Target, a HicB-like antitoxin domain protein from the Patescibacteria group: MVKQLILTTKIWKEGRWFVAYSPEFEVASQGKTKEEAEKNLKIAINLFLETAKKKGTLLQILKESGFIKEKNDWLMPSIIIFPFEVKV

Starting binder, a 113-residue nanobody (VHH), numbered sequentially rather than by an antibody scheme: DVQLQASGGGSVQAGGSLRLSCVASQNIEDILILGWYRQVPGSQRERVALIIGERIKYAGSVEGRFTISRDNAKNSIYLQMNNLKPEDSAVYYCRAQIGLPYWGQGTQVTVSS

Modelled complex:
Amino acid sequence: MVKQLILTTKIWKEGRWFVAYSPEFEVASQGKTKEEAEKNLKIAINLFLETAKKKGTLLQILKESGFIKEKNDWLMPSIIIFPFEVKV
Amino acid sequence: DVQLQASGGGSVQAGGSLRLSCVASQNIEDILILGWYRQVPGSQRERVALIIGERIKYAGSVEGRFTISRDNAKNSIYLQMNNLKPEDSAVYYCRAQIGLPYWGQGTQVTVSS
């Protein structure tokens, strides 16, 4: 049973809309505010995972997204955030 | 419920081109995620090209050779595949997120040496 997952979110603005995207599950949503976009993304992720659970594909999807099962928990993939300077 | 119908696959010699099409049963204008994936038997599916809002991402192995596009008037998503290589052989699946992600039935692409 999956208890809690730690996920990442990329959020950016497109015109008057904020787009929120989950790289782990490749799911997106939008909203007029950053907060609304995040809320809608969480709803979309929940629906995605509940559907995967009902179809019996949840464990496969978690493994494909880089999560590793350790006894009673799912460990998130390693995430490294670092500054990188480029000339553009 | 949304139906996605993929087509345009076939056999082609290396260096050739194919254009895949995917027709949705409903309006795609407001859909944030549209894409193409591919799968070789026995392997995980692989992202080929993805539209996320106004941004497009390609797998590194196809960048510069493949172009994803959409035609909202025709409710269609396309994948133009140029300079095809044998390693591009796979079943190609289109995807649209409409609440849930929906998948087309797949179209086979076979590239001969």

The site spanned target strand residues W12, E14, V19, Y21 and E26 to Q30, along with helical residues including L47 and F48. The binder's CDR1 and CDR2 faced the strands, CDR3 reached the helix, and framework residues Y37 and R47 engaged target E26. All structures and binding effects described here were computed, not measured. Each step made swaps in the template, the best binder so far.

Step 1 swapped G to R at position 53 in CDR2 and G to L at position 99 in CDR3. These glycines had only grazed target E14 and L47, respectively. The pair was predicted to be neutral, and the template was kept. R53 lay against target E14 and V19 and hydrogen-bonded to Q30, while L99 met target A44 and L47. The contacts did not explain the lack of gain.

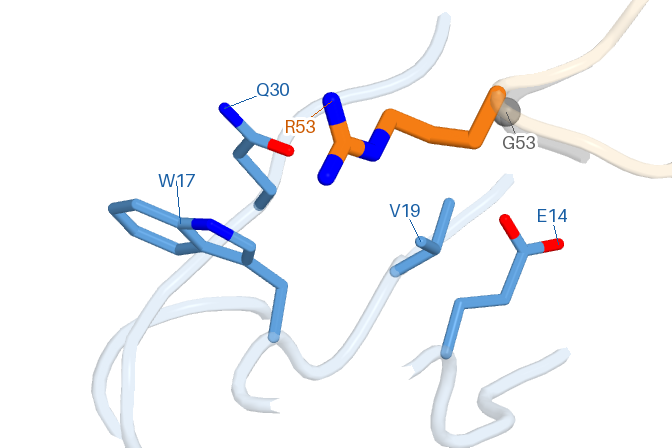
G to R at position 53 near target E14, V19 and Q30, with the old side chain gray, the new one orange and target residues blue. Throughout, dashed lines are the polar contacts of just the one model drawn; the description keeps to bonds found in a majority of the models.

Step 2 changed CDR3, with Q to I at position 97 and G to F at position 99. Q97 had touched target V27 and hydrogen-bonded to the A28 backbone, and G99 had brushed target L47. The swaps were predicted to weaken binding. No reliable placement emerged. Isoleucine cannot make that side-chain hydrogen bond, although the bulk of F99 may also have mattered.

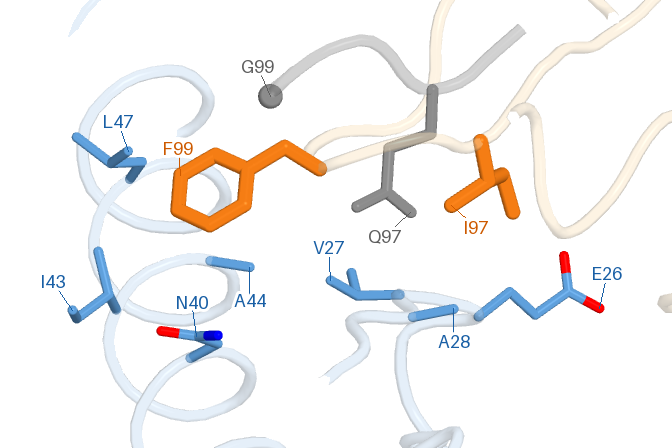
Q to I at position 97 and G to F at position 99, with target V27, A28, A44 and L47.

Step 3 combined I to D at position 33 in CDR1 with G to Y at position 53. I33 had rested on target Y21, V27 and A28, whereas G53 had skimmed target E14. A deleterious effect was predicted, with an uncertain binding mode. Burying a charge against a largely nonpolar patch was a plausible cause.

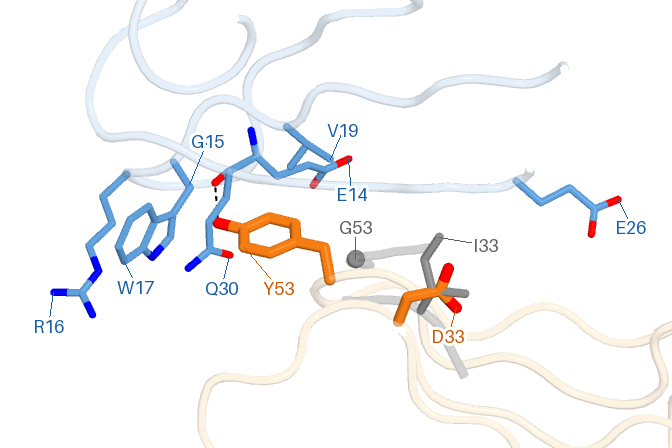
I to D at position 33 and G to Y at position 53, with target E14, V19, E26 and Q30.

Step 4 introduced I to L at position 52 in CDR2 and L to H at position 100 in CDR3. I52 had contacted target W12 and Y21, and L100 target L47 and T51. The predicted effect was neutral, so the template stood. L52 retained both aromatic partners, but H100 hardly reached target L47, and the binder shifted. Binder D30 gained target W17 and a backbone hydrogen bond with Q30, binder L32 traded target A28 and S29 for E14, and binder I33 lost target Y21. Gains and losses may have cancelled.

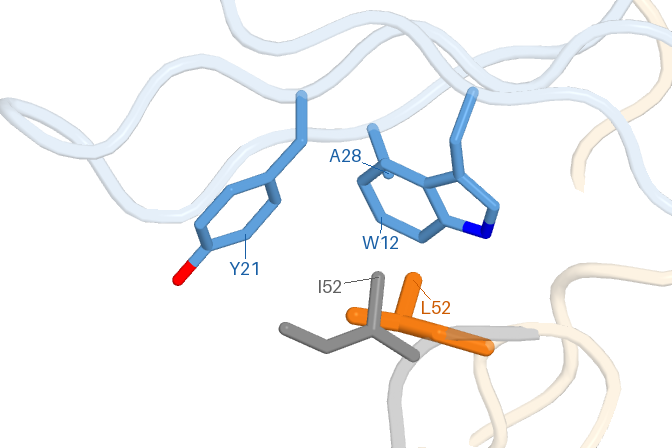
I to L at position 52, with target W12, Y21 and A28.

Step 5 made I to F at position 52 and G to N at position 53, where the old residues had met target W12 and Y21 and lightly touched E14. Binding was predicted to weaken, and the binder could not be placed with confidence. A phenyl ring may have fitted poorly against the target's aromatics, though N53 was not tested separately.

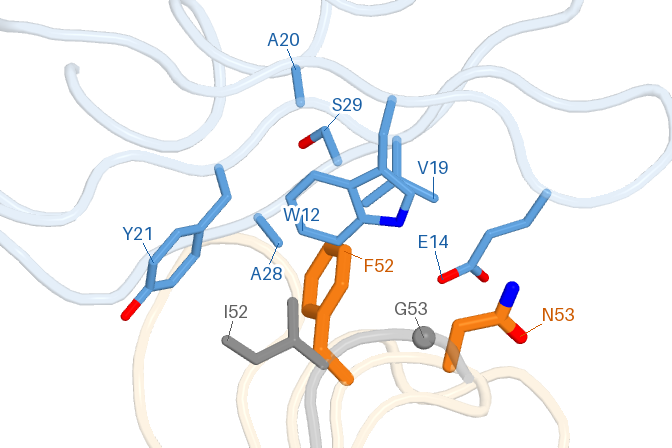
I to F at position 52 and G to N at position 53, overlaid on the template's pose, with target W12, E14 and Y21.

In step 6, the swaps were L to P at position 32 in CDR1 and R to G at position 95 in CDR3. L32 had covered target A28, S29 and Q30, and R95 had hydrogen-bonded to the target E26 backbone. The pair was predicted to be deleterious and left the geometry unresolved. Proline may have distorted CDR1, while glycine removed the side chain that reached the strand.

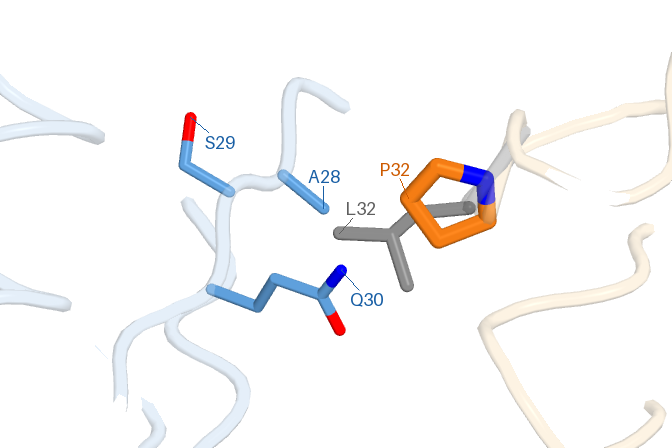
L to P at position 32, overlaid on the template's pose, with target A28, S29 and Q30.

Step 7 paired L to Y at position 32 with I to V at position 33. Together, the old residues had spanned target Y21 and V27 to Q30. Weaker binding was predicted, without a dependable model of the complex. Tyrosine was the larger change and may have been too bulky to lie along the strand.

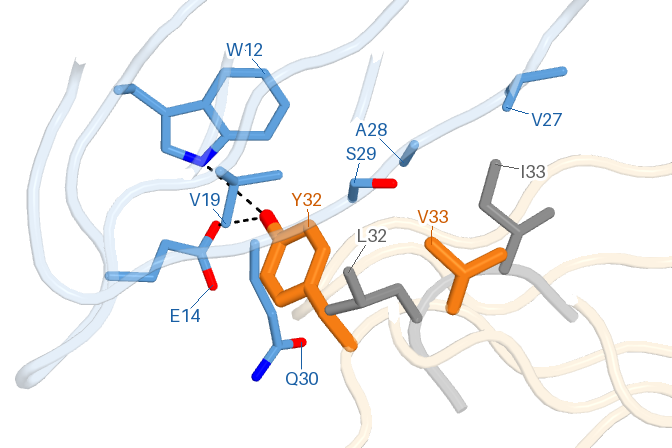
L to Y at position 32 and I to V at position 33, with target V27, A28, S29 and Q30.

Step 8 tried R to P at position 95 and L to F at position 100, replacing the partner of the target E26 backbone and a contact with target L47 and T51. These swaps were predicted to be deleterious. The binder's position was uncertain. As in step 6, losing the arginine's hydrogen bond could have contributed, and proline may have disturbed the base of CDR3.

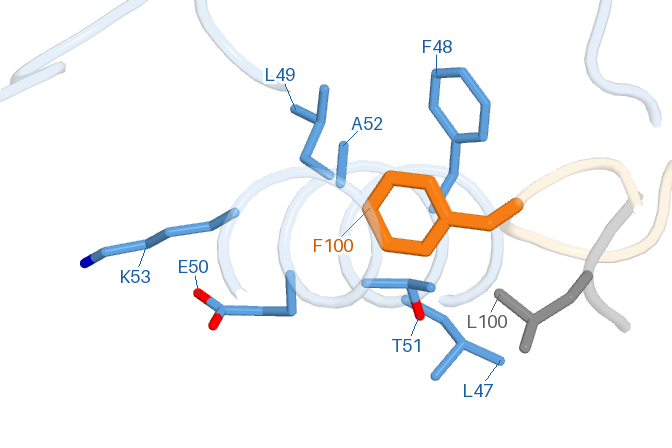
L to F at position 100, overlaid on the template's pose, with target L47, F48 and T51.

Step 9 swapped R to L at position 55 in CDR2 and L to M at position 100. R55 had leaned on target W12, and L100 on target L47 and T51. The result was predicted to be neutral and was not carried forward. L55 still met target W12, while M100 kept only T51. This suggested that a nonpolar surface could serve at position 55 without a positive charge.

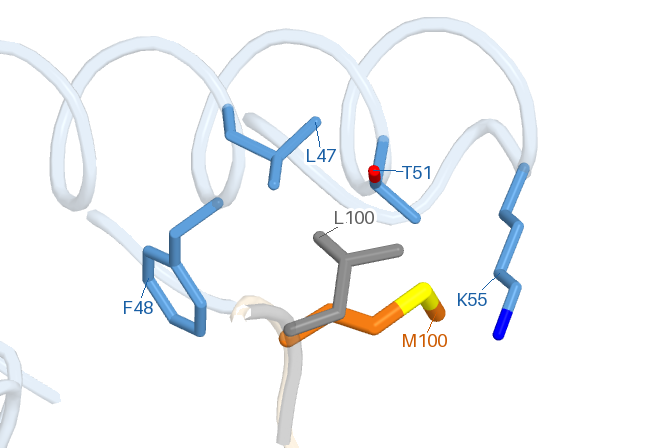
L to M at position 100, with target L47, F48 and T51.

Step 10 used L to E at position 32 and R to K at position 55, whose old side chains had touched target A28 to Q30 and W12, respectively. The pair was predicted to weaken binding and gave no trustworthy arrangement. Lysine was a conservative replacement, so the acid on the strand was the likelier cause.

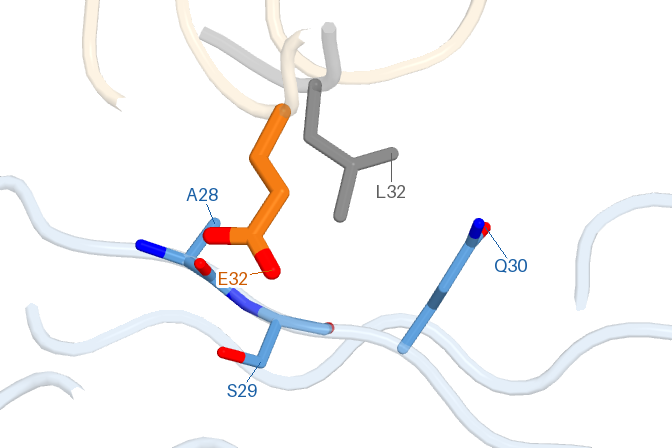
L to E at position 32, overlaid on the template's pose, with target A28, S29 and Q30.

Step 11 made I to T at position 52, which had contacted target W12 and Y21, and G to A at position 53, at the edge of target E14. The prediction was deleterious, and the new contacts could not be assigned. Threonine probably offered the aromatic rings too little nonpolar surface.

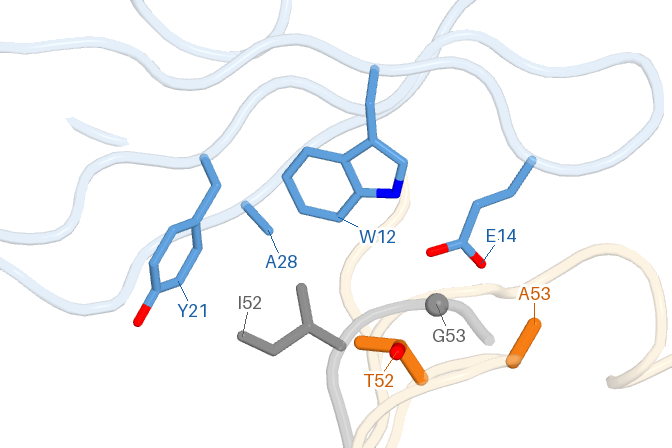
I to T at position 52 and G to A at position 53, with target W12, E14 and Y21.

Step 12 shortened two side chains, with L to S at position 32 and R to G at position 55. They had covered target A28 to Q30 and W12. Binding was predicted to weaken, with no well-defined complex. Both swaps likely removed useful packing surface.

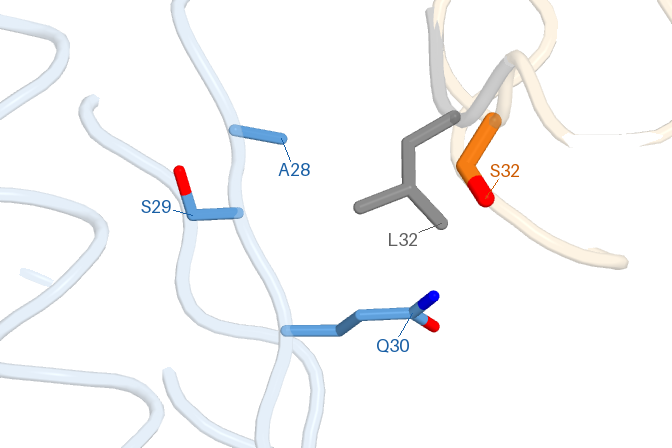
L to S at position 32, overlaid on the template's pose, with target A28, S29 and Q30.

Step 13 brought I to N at position 52 and G to D at position 53, where I52 had met target W12 and Y21 and G53 had grazed target E14. This was predicted to be deleterious, and the placement remained doubtful. Asparagine may have suited the aromatic patch poorly, and D53 may have repelled target E14.

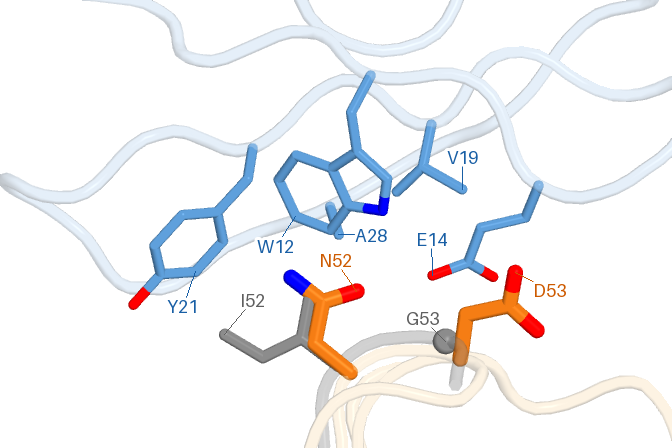
I to N at position 52 and G to D at position 53, overlaid on the template's pose, with target W12, E14 and Y21.

Step 14 combined I to V at position 33 with E to Q at position 54 in CDR2. I33 had touched target Y21, V27 and A28. E54 had lain against target E14 and made a backbone hydrogen bond with it, bringing like charges together. The swaps were predicted to strengthen binding, and this design became the template. V33 kept target V27 and A28 but lost Y21, while Q54 preserved the E14 contacts without the charge. Relief of repulsion was a likely explanation, although neither swap was isolated. The acceptance of V33 also pointed to Y32 as the problem in step 7.

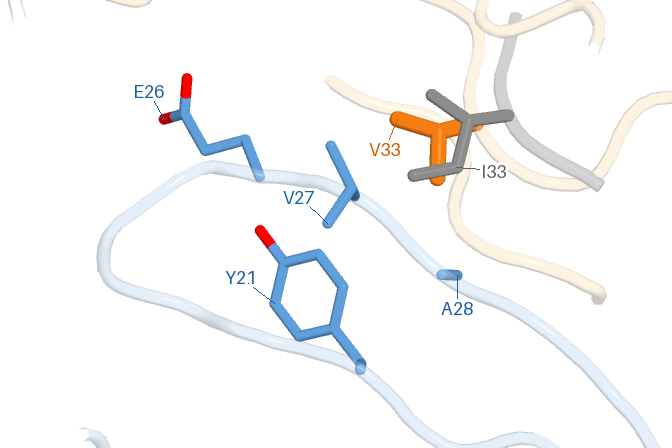
I to V at position 33, with target Y21, V27 and A28.

Step 15 introduced I to F at position 31 in CDR1 and G to L at position 99. Neither old residue consistently touched the target in this template. The pair was predicted to be beneficial, and both swaps were retained. L99 settled against target A44 and L47, while F31 made no persistent contact. Added hydrophobic cover on the helix may have helped, but L99 had also been in the neutral step 1, so F31 or the changed background could have mattered.

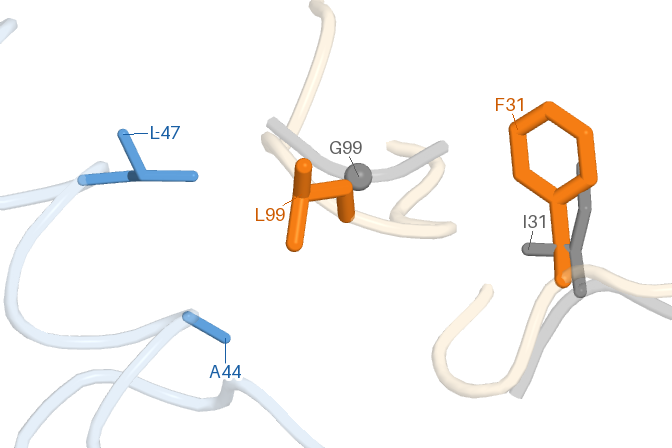
I to F at position 31 and G to L at position 99, with target A44 and L47.

Step 16 made G to R at position 53 and P to V at position 101 in CDR3. G53 had brushed target E14, and P101 had rested on target F48. Stronger binding was predicted, making this the new template. R53 reached target V19, and V101 maintained the F48 contact. The arginine may have added packing, or valine may have let CDR3 fit better. Since R53 was also in step 1, its benefit alone remained uncertain.

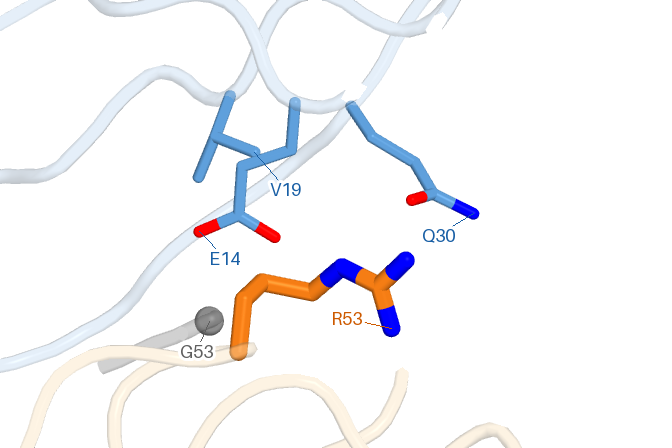
G to R at position 53, with target E14, V19 and Q30.

Step 17 swapped L to Y at position 50 in CDR2 and Q to L at position 97. L50 had contacted target E26, while Q97 had touched target V27 and bonded to the A28 backbone. The pair was predicted to be strongly deleterious, and no credible placement was found. As in step 2, a nonpolar residue at position 97 forfeited a hydrogen bond, and Y50 may also have crowded target E26.

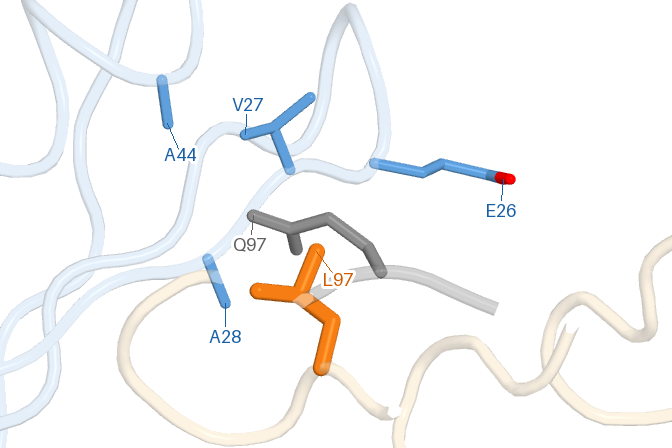
Q to L at position 97, with target E26, V27 and A28.

Step 18 paired I to Y at position 52 with R to D at position 55. Both old residues had touched target W12, and I52 also Y21. Binding was predicted to weaken greatly. Y52 kept both aromatic contacts, but D55 left target W12 and only skimmed K10. Binder R53 gained target W12 and E14, while binder L32 lost target Q30. The short acid probably covered the tryptophan poorly, and the larger Y52 may have displaced its neighbors.

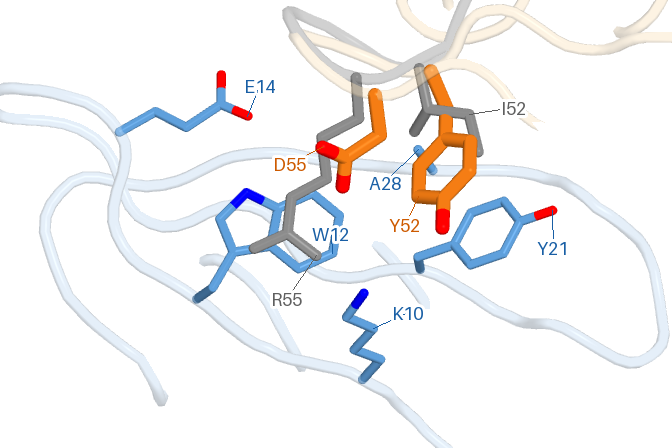
I to Y at position 52 and R to D at position 55, with target K10, W12 and Y21.

Step 19 tested I to T at position 52 and R to Y at position 53, which had contacted target W12 and Y21, and target V19, respectively. A large loss of binding was predicted, with the complex poorly defined. T52 and Y53 had each appeared in an earlier deleterious pair, so either reduced nonpolar packing or a rigid ring could have been responsible.

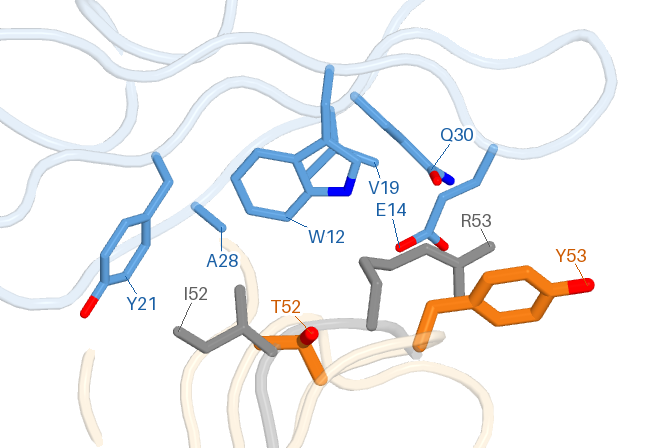
I to T at position 52 and R to Y at position 53, overlaid on the template's pose, with target W12, V19 and Y21.

The best design was the template from step 16: DVQLQASGGGSVQAGGSLRLSCVASQNIEDFLVLGWYRQVPGSQRERVALIIRQRIKYAGSVEGRFTISRDNAKNSIYLQMNNLKPEDSAVYYCRAQILLVYWGQGTQVTVSS

It carried F31, V33, R53, Q54, L99 and V101 and was predicted to bind far more strongly than the starting nanobody. Confidence in its modelled interface was moderate.

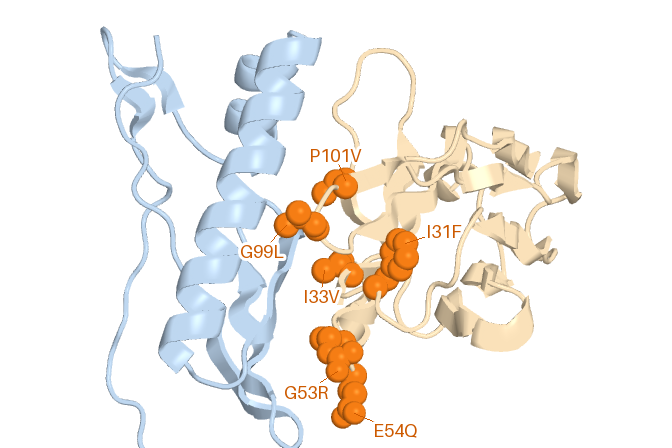
The final complex, with the target pale blue, the binder pale orange and side chains that differ from the start as orange spheres.

For this target, the predictions favored aliphatic side chains along the strands: leucine at binder position 32 over target A28 to Q30, valine or isoleucine at 33 against target V27 and A28, and isoleucine or leucine at 52 against target W12 and Y21. They favored uncharged Q54 beside target E14, with R53 reaching target V19 and arginine or leucine at 55 covering target W12. On the helix, the preferred set was binder L99, L100 and V101 against target A44, L47 and F48, although position 100 tolerated methionine and histidine.

The predictions also favored keeping binder R95 and Q97, which hydrogen-bonded to the target backbone at F25, E26 and A28. The hydrogen bond from binder Y37 and salt bridge from binder R47 to target E26 persisted but were never varied. Disfavored designs carried acids at binder positions 32, 33, 53 or 55, aromatic or small polar residues at 32 or 52, or replacements for R95 or Q97. Because every swap was made with a partner, these preferences for individual positions remained inferences.